Scientist: A binder for this site on Replication terminator protein, from Eubacteriales, faces two kinds of chemistry: strands with polar backbone groups, and greasy side chains on those strands and the helix nearby. How does a 64-residue minibinder accommodate both?

The target sequence is MALNIDLENFAGGELAEKFEDAMEKVIANMMDPNTPYKNKRKITINLSLEQNEDRSDVAIDCVVKTTLAPVKSATTRMSIGKDLLTGELFAEEYGSAIRGQARMEDYADEKGNYSIEQKKEASQQIIY

The starting binder is SEVVFRFSFSRDGLLYFEFDSLRDAQLTITFYRDDDGSLVIEIEVYIPDENGELVLVEEERIRQ

Structure prediction before any mutation:
Amino acid sequence: MALNIDLENFAGGELAEKFEDAMEKVIANMMDPNTPYKNKRKITINLSLEQNEDRSDVAIDCVVKTTLAPVKSATTRMSIGKDLLTGELFAEEYGSAIRGQARMEDYADEKGNYSIEQKKEASQQIIY
Amino acid sequence: SEVVFRFSFSRDGLLYFEFDSLRDAQLTITFYRDDDGSLVIEIEVYIPDENGELVLVEEERIRQ
Repeated sequence: MALNIDLENFAGGELAEKFEDAMEKVIANMMDPNTPYKNKRKITINLSLEQNEDRSDVAIDCVVKTTLAPVKSATTRMSIGKDLLTGELFAEEYGSAIRGQARMEDYADEKGNYSIEQKKEASQQIIY
Repeated sequence: SEVVFRFSFSRDGLLYFEFDSLRDAQLTITFYRDDDGSLVIEIEVYIPDENGELVLVEEERIRQ
């Protein structure tokens, strides 16, 4: 006797529904410009079968998983350090117009060579 | 007596894949772009060996 399990109708159509949902997510992720173009996307279906002791009944479990490309992260940079006079630690995100202004001047004083015009020329040659 | 699982991947056509399934199995469908930009679809079937390690038993690669 041959047994055929049609995944389209399996578990009242629940497996087919999970598979179609997984396909929709993969396609959306591949079409999303915020994800890496060449990353692999995967749909994984795990089939597990477990019999009872007299082998008259089989429990079948199907799990559908997706592996998607990551969406590009939000990134920022911070200035971190220790105040040499007080010993206090600080952390401040770049582009903070209110409190970051004083720290740029402190950097220049500490090193002595830093100026807005020289920084502009030097930083144009270095990425970061 | 065989149990046959049949998968179809059908956005652009019918793709049928069958395997003997009276045991645990893992089906993996992988989508990626090749170096020349072609869409590749890899279909892999894994079955556990006697130590429970997944072993590849069937593989198909579809290139758009």

Colleague: Every structure and change in binding here is a computational prediction, not an observation. At the start, the binder's third strand pairs with the backbone of target R41, I43, I45 and L47, while its first strand lies along target L3 and I5. We mark target residues as such; all others are the binder's.

Scientist: The first step is E2R+F9Y+R33V. E2 pairs with the backbone of target L3, F9 touches target M23, and R33 rests on target Y37. What happens?

Colleague: The predicted effect is neutral, so the start remains the working design. Y9 adds contact with target F19 and a hydrogen bond to target E20, but R2 loses the backbone pairing. Gain and loss may cancel.

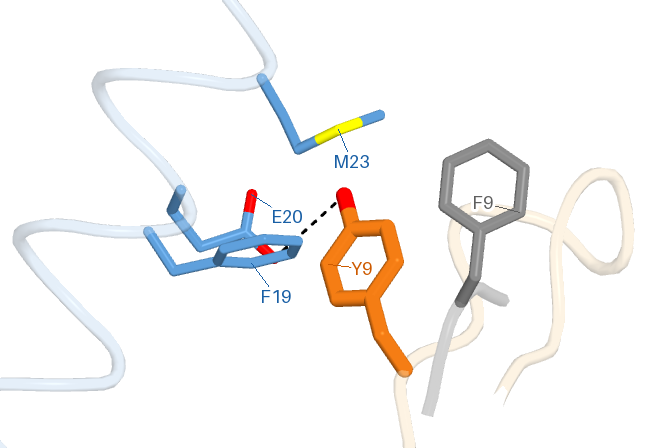
F9Y beside target F19, E20 and M23, with the old side chain gray, the new one orange and target residues blue. Here and below, any dashes link polar atoms that lie close in one sampled model; the text follows the consensus of the predictions, so the two can differ.

Scientist: And F5H+R11I+R23H+A25V? F5 touches target I5, L7 and L47, R11 touches target I27, R23 grazes target L47 and L49, and A25 pairs with and rests on target L47.

Colleague: It is predicted to be harmless, without benefit, and is not kept. H5 moves to target L3 and I11 to target F19. V25 retains the backbone bond, which may help preserve the fit.

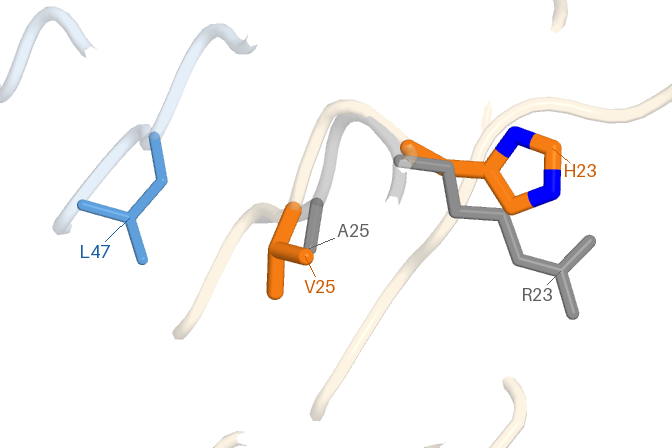
A25V and R23H near target L47.

Scientist: Next is V3P+S21V+Q26E+D35N. V3 touches target L3 and I5, S21 has no stable partner, Q26 meets target T44 and N46, and D35 forms a salt bridge with target K38.

Colleague: This is about as likely to bind, by the model, so the working design stays. E26 keeps glutamine's contacts and P3 meets target Q51. The salt bridge disappears, suggesting it is dispensable here.

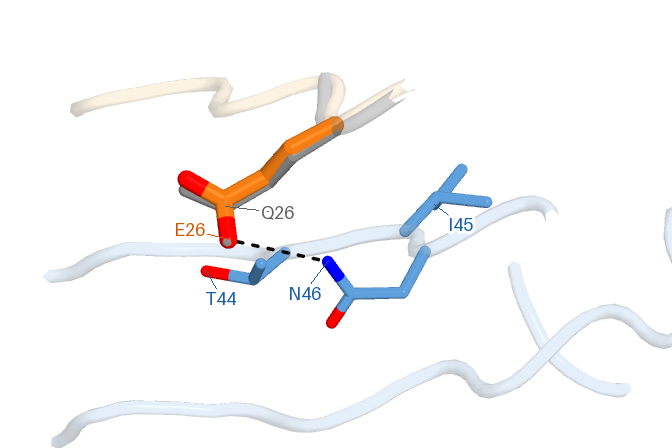
Q26E with target T44, I45 and N46.

Scientist: What about E2D+V4S+F5V+F31P? The first three hold the segment around target L3 and I5. F31 sits against target M23, V26, M30 and I43 and pairs with target R41.

Colleague: It is expected to hurt greatly and is dropped. No reliable bound arrangement emerges. Proline lacks the backbone NH used in strand pairing, making it a plausible cause, though the other mutations could contribute.

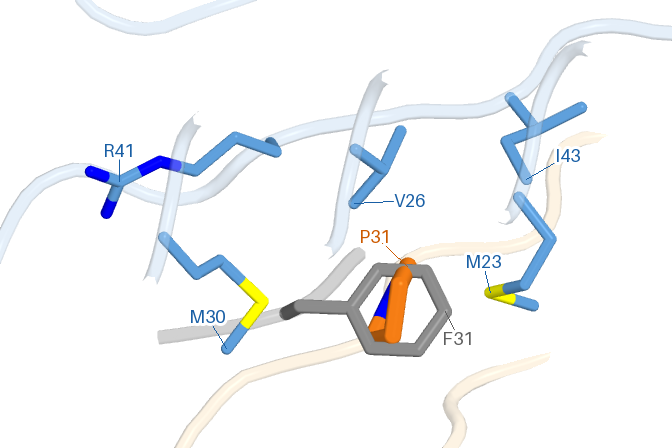
F31P with target M23, V26, M30, R41 and I43.

Scientist: Then F19L+T28V+I29F. Binder F19 grazes target L47, T28 touches target K42, and I29 touches target F19 while pairing with target I43.

Colleague: This is superior by the score and becomes the working design. F29 keeps those contacts and also lies against target I43 and I45. The binder shifts, bringing L22 onto target L3 and loosening the first strand. The larger ring probably fills space between the target's helix and strand, although its contribution is not isolated.

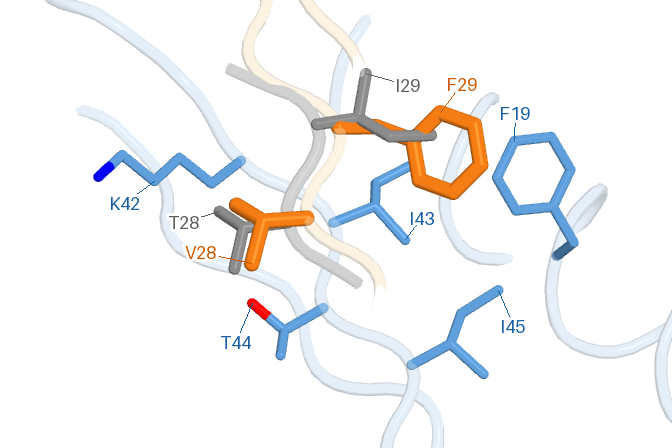
I29F and T28V among target F19, K42, I43, T44 and I45.

Scientist: How does L14F+F29D+T30D+F31W fare? L14 grazes target E8, T30 touches target K40 and K42, and F29 and F31 occupy the greasy surface between helix and strand.

Colleague: The predicted effect is strongly negative, and it is discarded. The binder cannot be placed with confidence. Burying aspartate among hydrophobic groups is probably costly, and tryptophan may be too bulky.

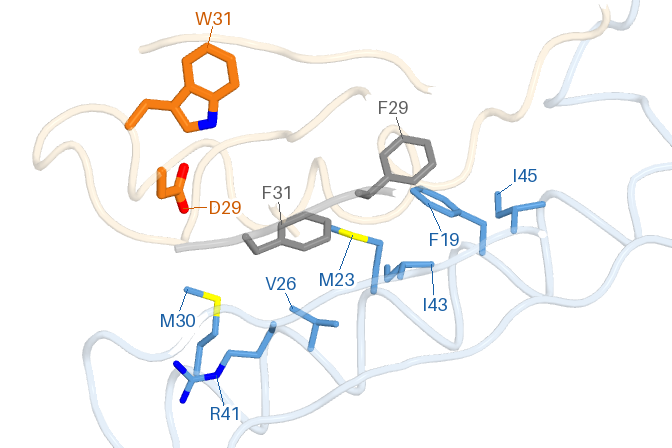
F31W and F29D, overlaid on the earlier design's pose, with target F19, M23, V26, M30, R41, I43 and I45.

Scientist: Consider L19R+Y32Q+L39R. L19 brushes target L3, I5 and L49, Y32 rests on target K40, and L39 on target M30.

Colleague: That is less likely to bind, by the model, and is not kept. R19 gains a backbone bond to target L3 and Q32 a hydrogen bond to target K40, but R39 leaves target M30. Replacing leucines with charges near greasy surfaces may outweigh the new bonds.

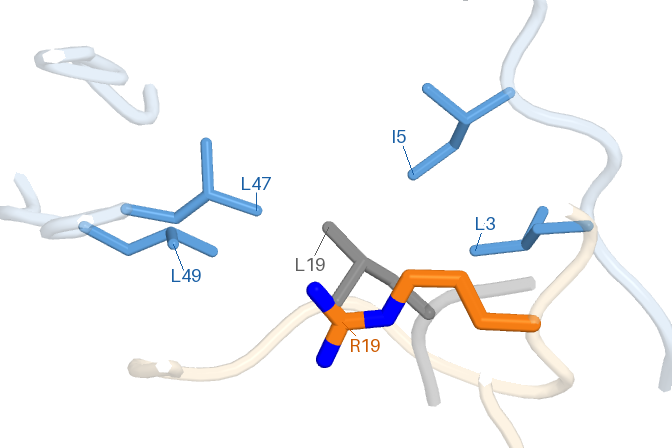
L19R near target L3, I5, L47 and L49.

Scientist: And D20N+L22E+L27I? D20 grazes target A2, L22 touches target L3 and L49, and L27 pairs with target I45.

Colleague: It is expected neither to help nor to hurt, so nothing carries forward. I27 keeps the pairing and adds packing against target I45, perhaps offsetting what E22 loses.

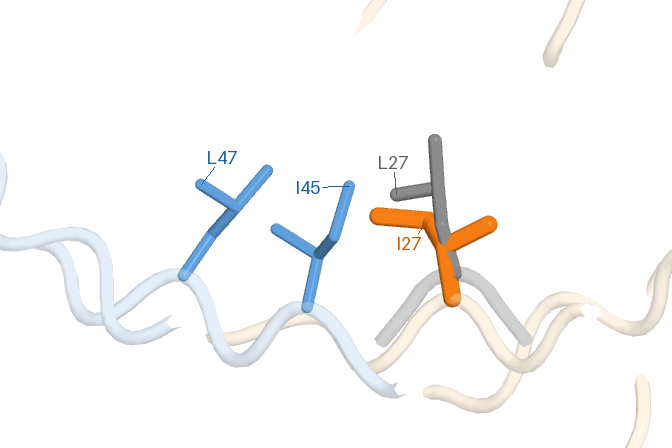
L27I beside target I45 and L47.

Scientist: Next comes D24S+Q26H+F31M. D24 hydrogen-bonds to the backbone of target L49, Q26 to target N46, and F31 still covers target M23, V26 and M30.

Colleague: The step is predicted to be harmful and is set aside. Both hydrogen bonds vanish as the binder shifts, and M31 loses target M30 while keeping its backbone pairing. Any of these losses could matter.

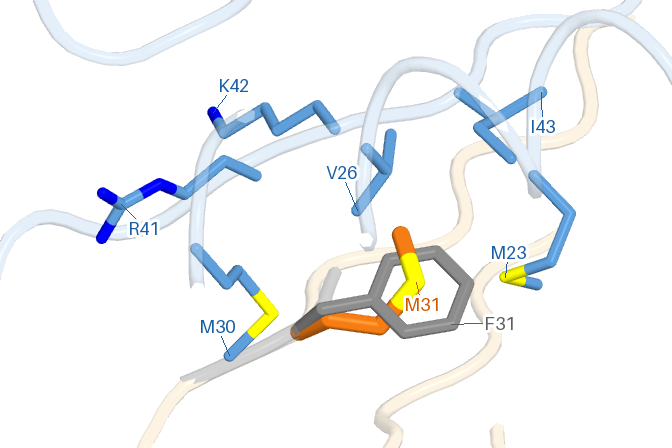
F31M with target M23, V26, M30, R41, K42 and I43.

Scientist: What of A25G+L27M+R33Y? A25 and L27 pair with target L47 and I45, respectively, and R33 touches target Y37.

Colleague: It is far inferior by the score, so the working design stands. The strand pairing slips by two residues: G25 now pairs with target L49, M27 with target L47, and F29 leaves target F19. Flexible glycine may make that slip easier.

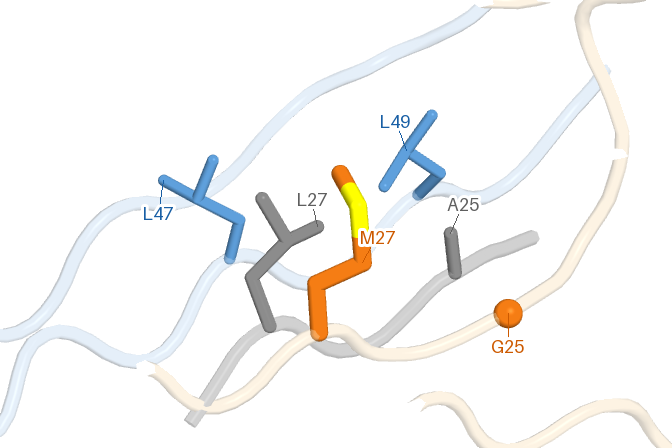
L27M and A25G near target L47 and L49, with the old binder overlaid on the new pose.

Scientist: Now F9V+S21I+L22D+Q26R. F9 and S21 currently lack stable partners, L22 touches target L3 and L49, and Q26 meets target T44 and N46.

Colleague: The predicted effect is positive, and all four enter the working design. In a shifted pose, V9 reaches target F19 and I21 target L47. R26 lies along target T44 and N46, keeping the hydrogen bond, while D22 gives up packing. The added hydrophobic contacts may explain the gain, but no single mutation can be credited.

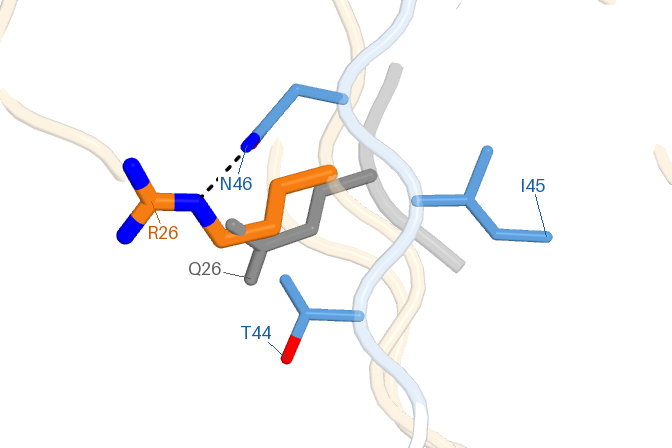
Q26R with target T44, I45 and N46.

Scientist: How about E18R+D20V+F31I? Neither acidic residue has a steady contact, and F31 holds its patch on the target helix.

Colleague: It is level by the score and is not adopted. I31 keeps target M23, V26, M30 and I43, so a ring seems unnecessary there. R18 and V20 only skim the target. F17 gains pairing with target L7 as F5 loses contacts, possibly an even trade.

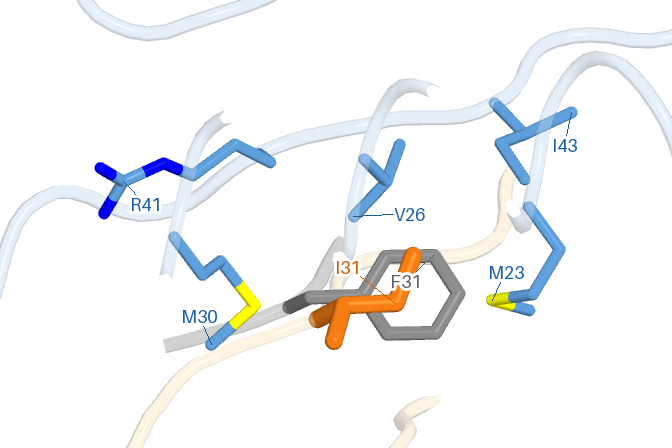
F31I among target M23, V26, M30, R41 and I43.

Scientist: Then F5Y+L15K+R26M. F5 touches target I5, L49 and I60, L15 touches target F19, and R26 hydrogen-bonds to target N46.

Colleague: This is predicted to be harmless but no improvement, leaving the working design unchanged. Y5 and K15 disengage, and M26 packs without the hydrogen bond. L14 takes over target F19 and F17 engages target L7, which may compensate.

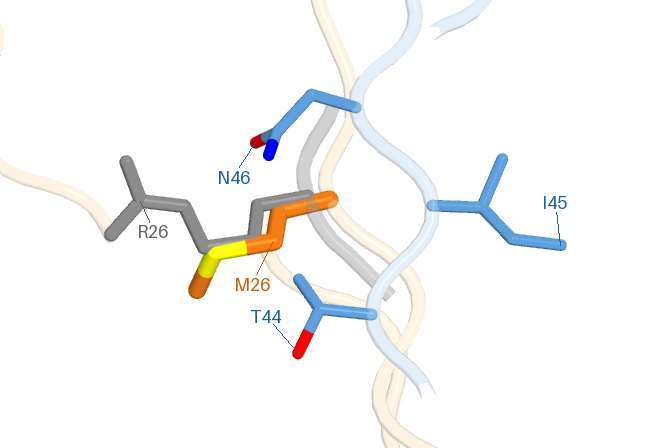
R26M beside target T44, I45 and N46.

Scientist: And R6F+R11N+F29M? R6 touches target N4, R11 forms a salt bridge with target E20, and F29 spans target F19, I43 and I45.

Colleague: It is much less likely to bind, by the model, and is dropped. F6 and N11 make no lasting contact. M29 keeps its backbone bond but packs only against target F19. Losing the ring and the salt bridge could both contribute.

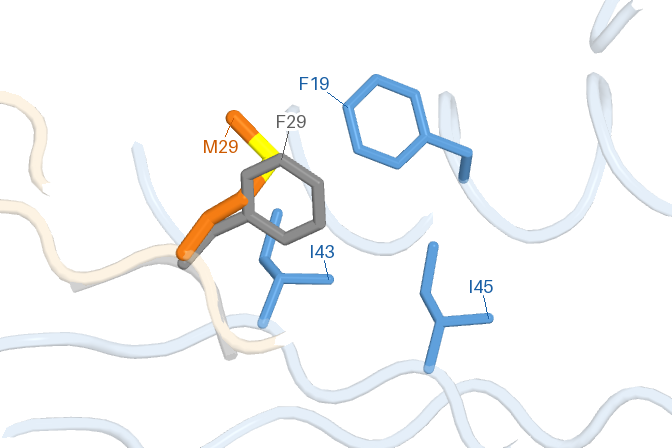
F29M with target F19, I43 and I45.

Scientist: What follows from R6V+R23M+D24V+R33I? R6 touches target N4, R23 grazes target L49, D24 bonds to that residue's backbone, and R33 rests on target Y37.

Colleague: The set is predicted to be very harmful and is not kept. V6 gains backbone bonds to target L3 and I5, and M23 to target Q51. However, the position 24 hydrogen bond goes, F7 leaves target I45, and V9 leaves target F19. Extra pairing apparently cannot make up for those losses.

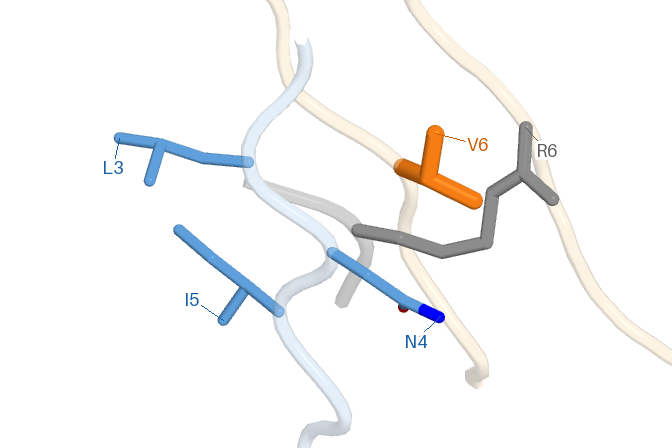
R6V alongside target L3, N4 and I5.

Scientist: Take F7R+I21R+D35L. F7 touches target L7, L15 and I45, I21 touches target L47, and D35 has its salt bridge to target K38.

Colleague: That is expected to hurt, so the working design stays. R7 and L35 lose touch with the target, and R21 moves to target L3 as the binder shifts. Arginine probably suits these hydrophobic surroundings poorly.

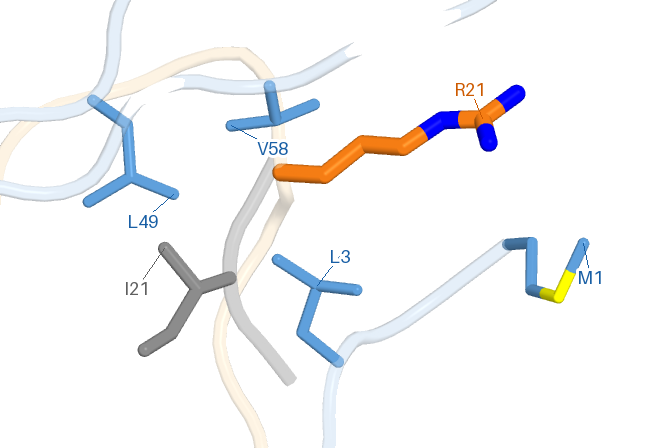
I21R with target M1, L3, L49 and V58, the old binder overlaid on the new pose.

Scientist: And V3P+D20V+F31I? V3 and D20 have no stable partners, while F31 covers target M23, V26, M30 and I43.

Colleague: It is predicted to be helpful and becomes the working design. I31 retains that patch, V20 skims target A2, L3 and N4, and P3 makes no steady contact. F5 loses contacts, while the second strand now pairs with target L3, I5 and L7. D20V+F31I gives no gain alongside E18R, so the difference may lie in adding proline or in retaining E18, which here hydrogen-bonds to target N4.

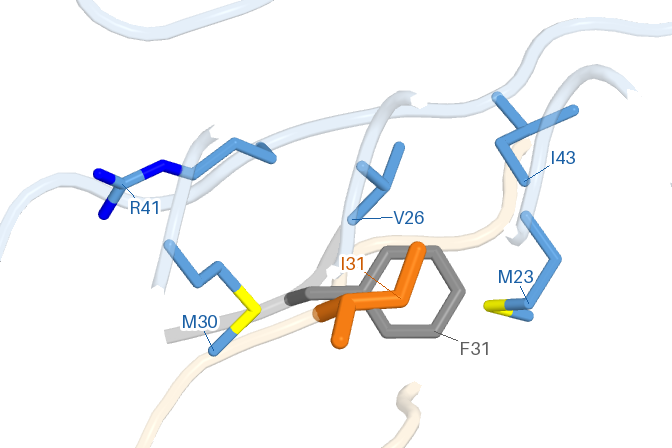
F31I against target M23, V26, M30, R41 and I43.

Scientist: Which design is best overall?

Colleague: This last one, carrying V3P+F9V+F19L+D20V+S21I+L22D+Q26R+T28V+I29F+F31I. It is far superior to the start by the score, and its interface is predicted with confidence.

Its sequence is SEPVFRFSVSRDGLLYFELVIDRDARLVFTIYRDDDGSLVIEIEVYIPDENGELVLVEEERIRQ

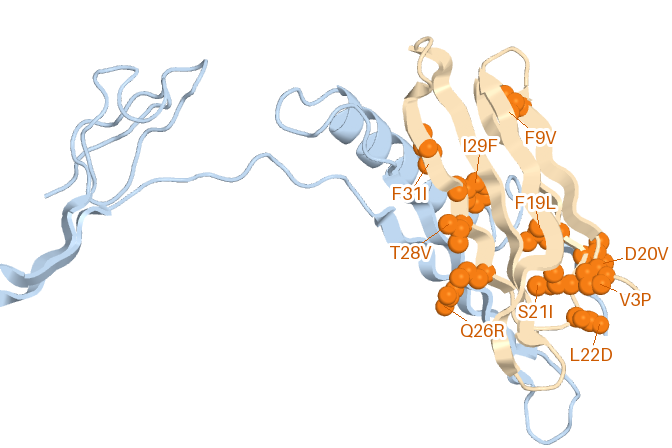
The whole final complex, with the target pale blue, the binder pale orange and side chains that differ from the start as orange spheres.

Scientist: So what does this target want from a binder?

Colleague: The predictions favor backbone pairing along two stretches. Binder positions 25, 27, 29 and 31 pair with target L47, I45, I43 and R41, while 17, 19 and 21 pair with target L7, I5 and L3.

They also favor hydrophobic side chains around that framework: phenylalanine at 29 against target F19, I43 and I45, isoleucine or phenylalanine at 31 against target M23, V26 and M30, and support from L15, F17, I21 and L39. Among the polar residues, D24 bonds to the backbone of target L49 and E18 to target N4. Position 26, over target T44 and N46, tolerates several long side chains.

The warnings are inferences, since the mutations come in groups. The predictions favor avoiding charge at 7, 21, 29 and 39, methionine at 29 or 31, proline or tryptophan at 31, replacement of D24, and changes that let the third strand slip out of register.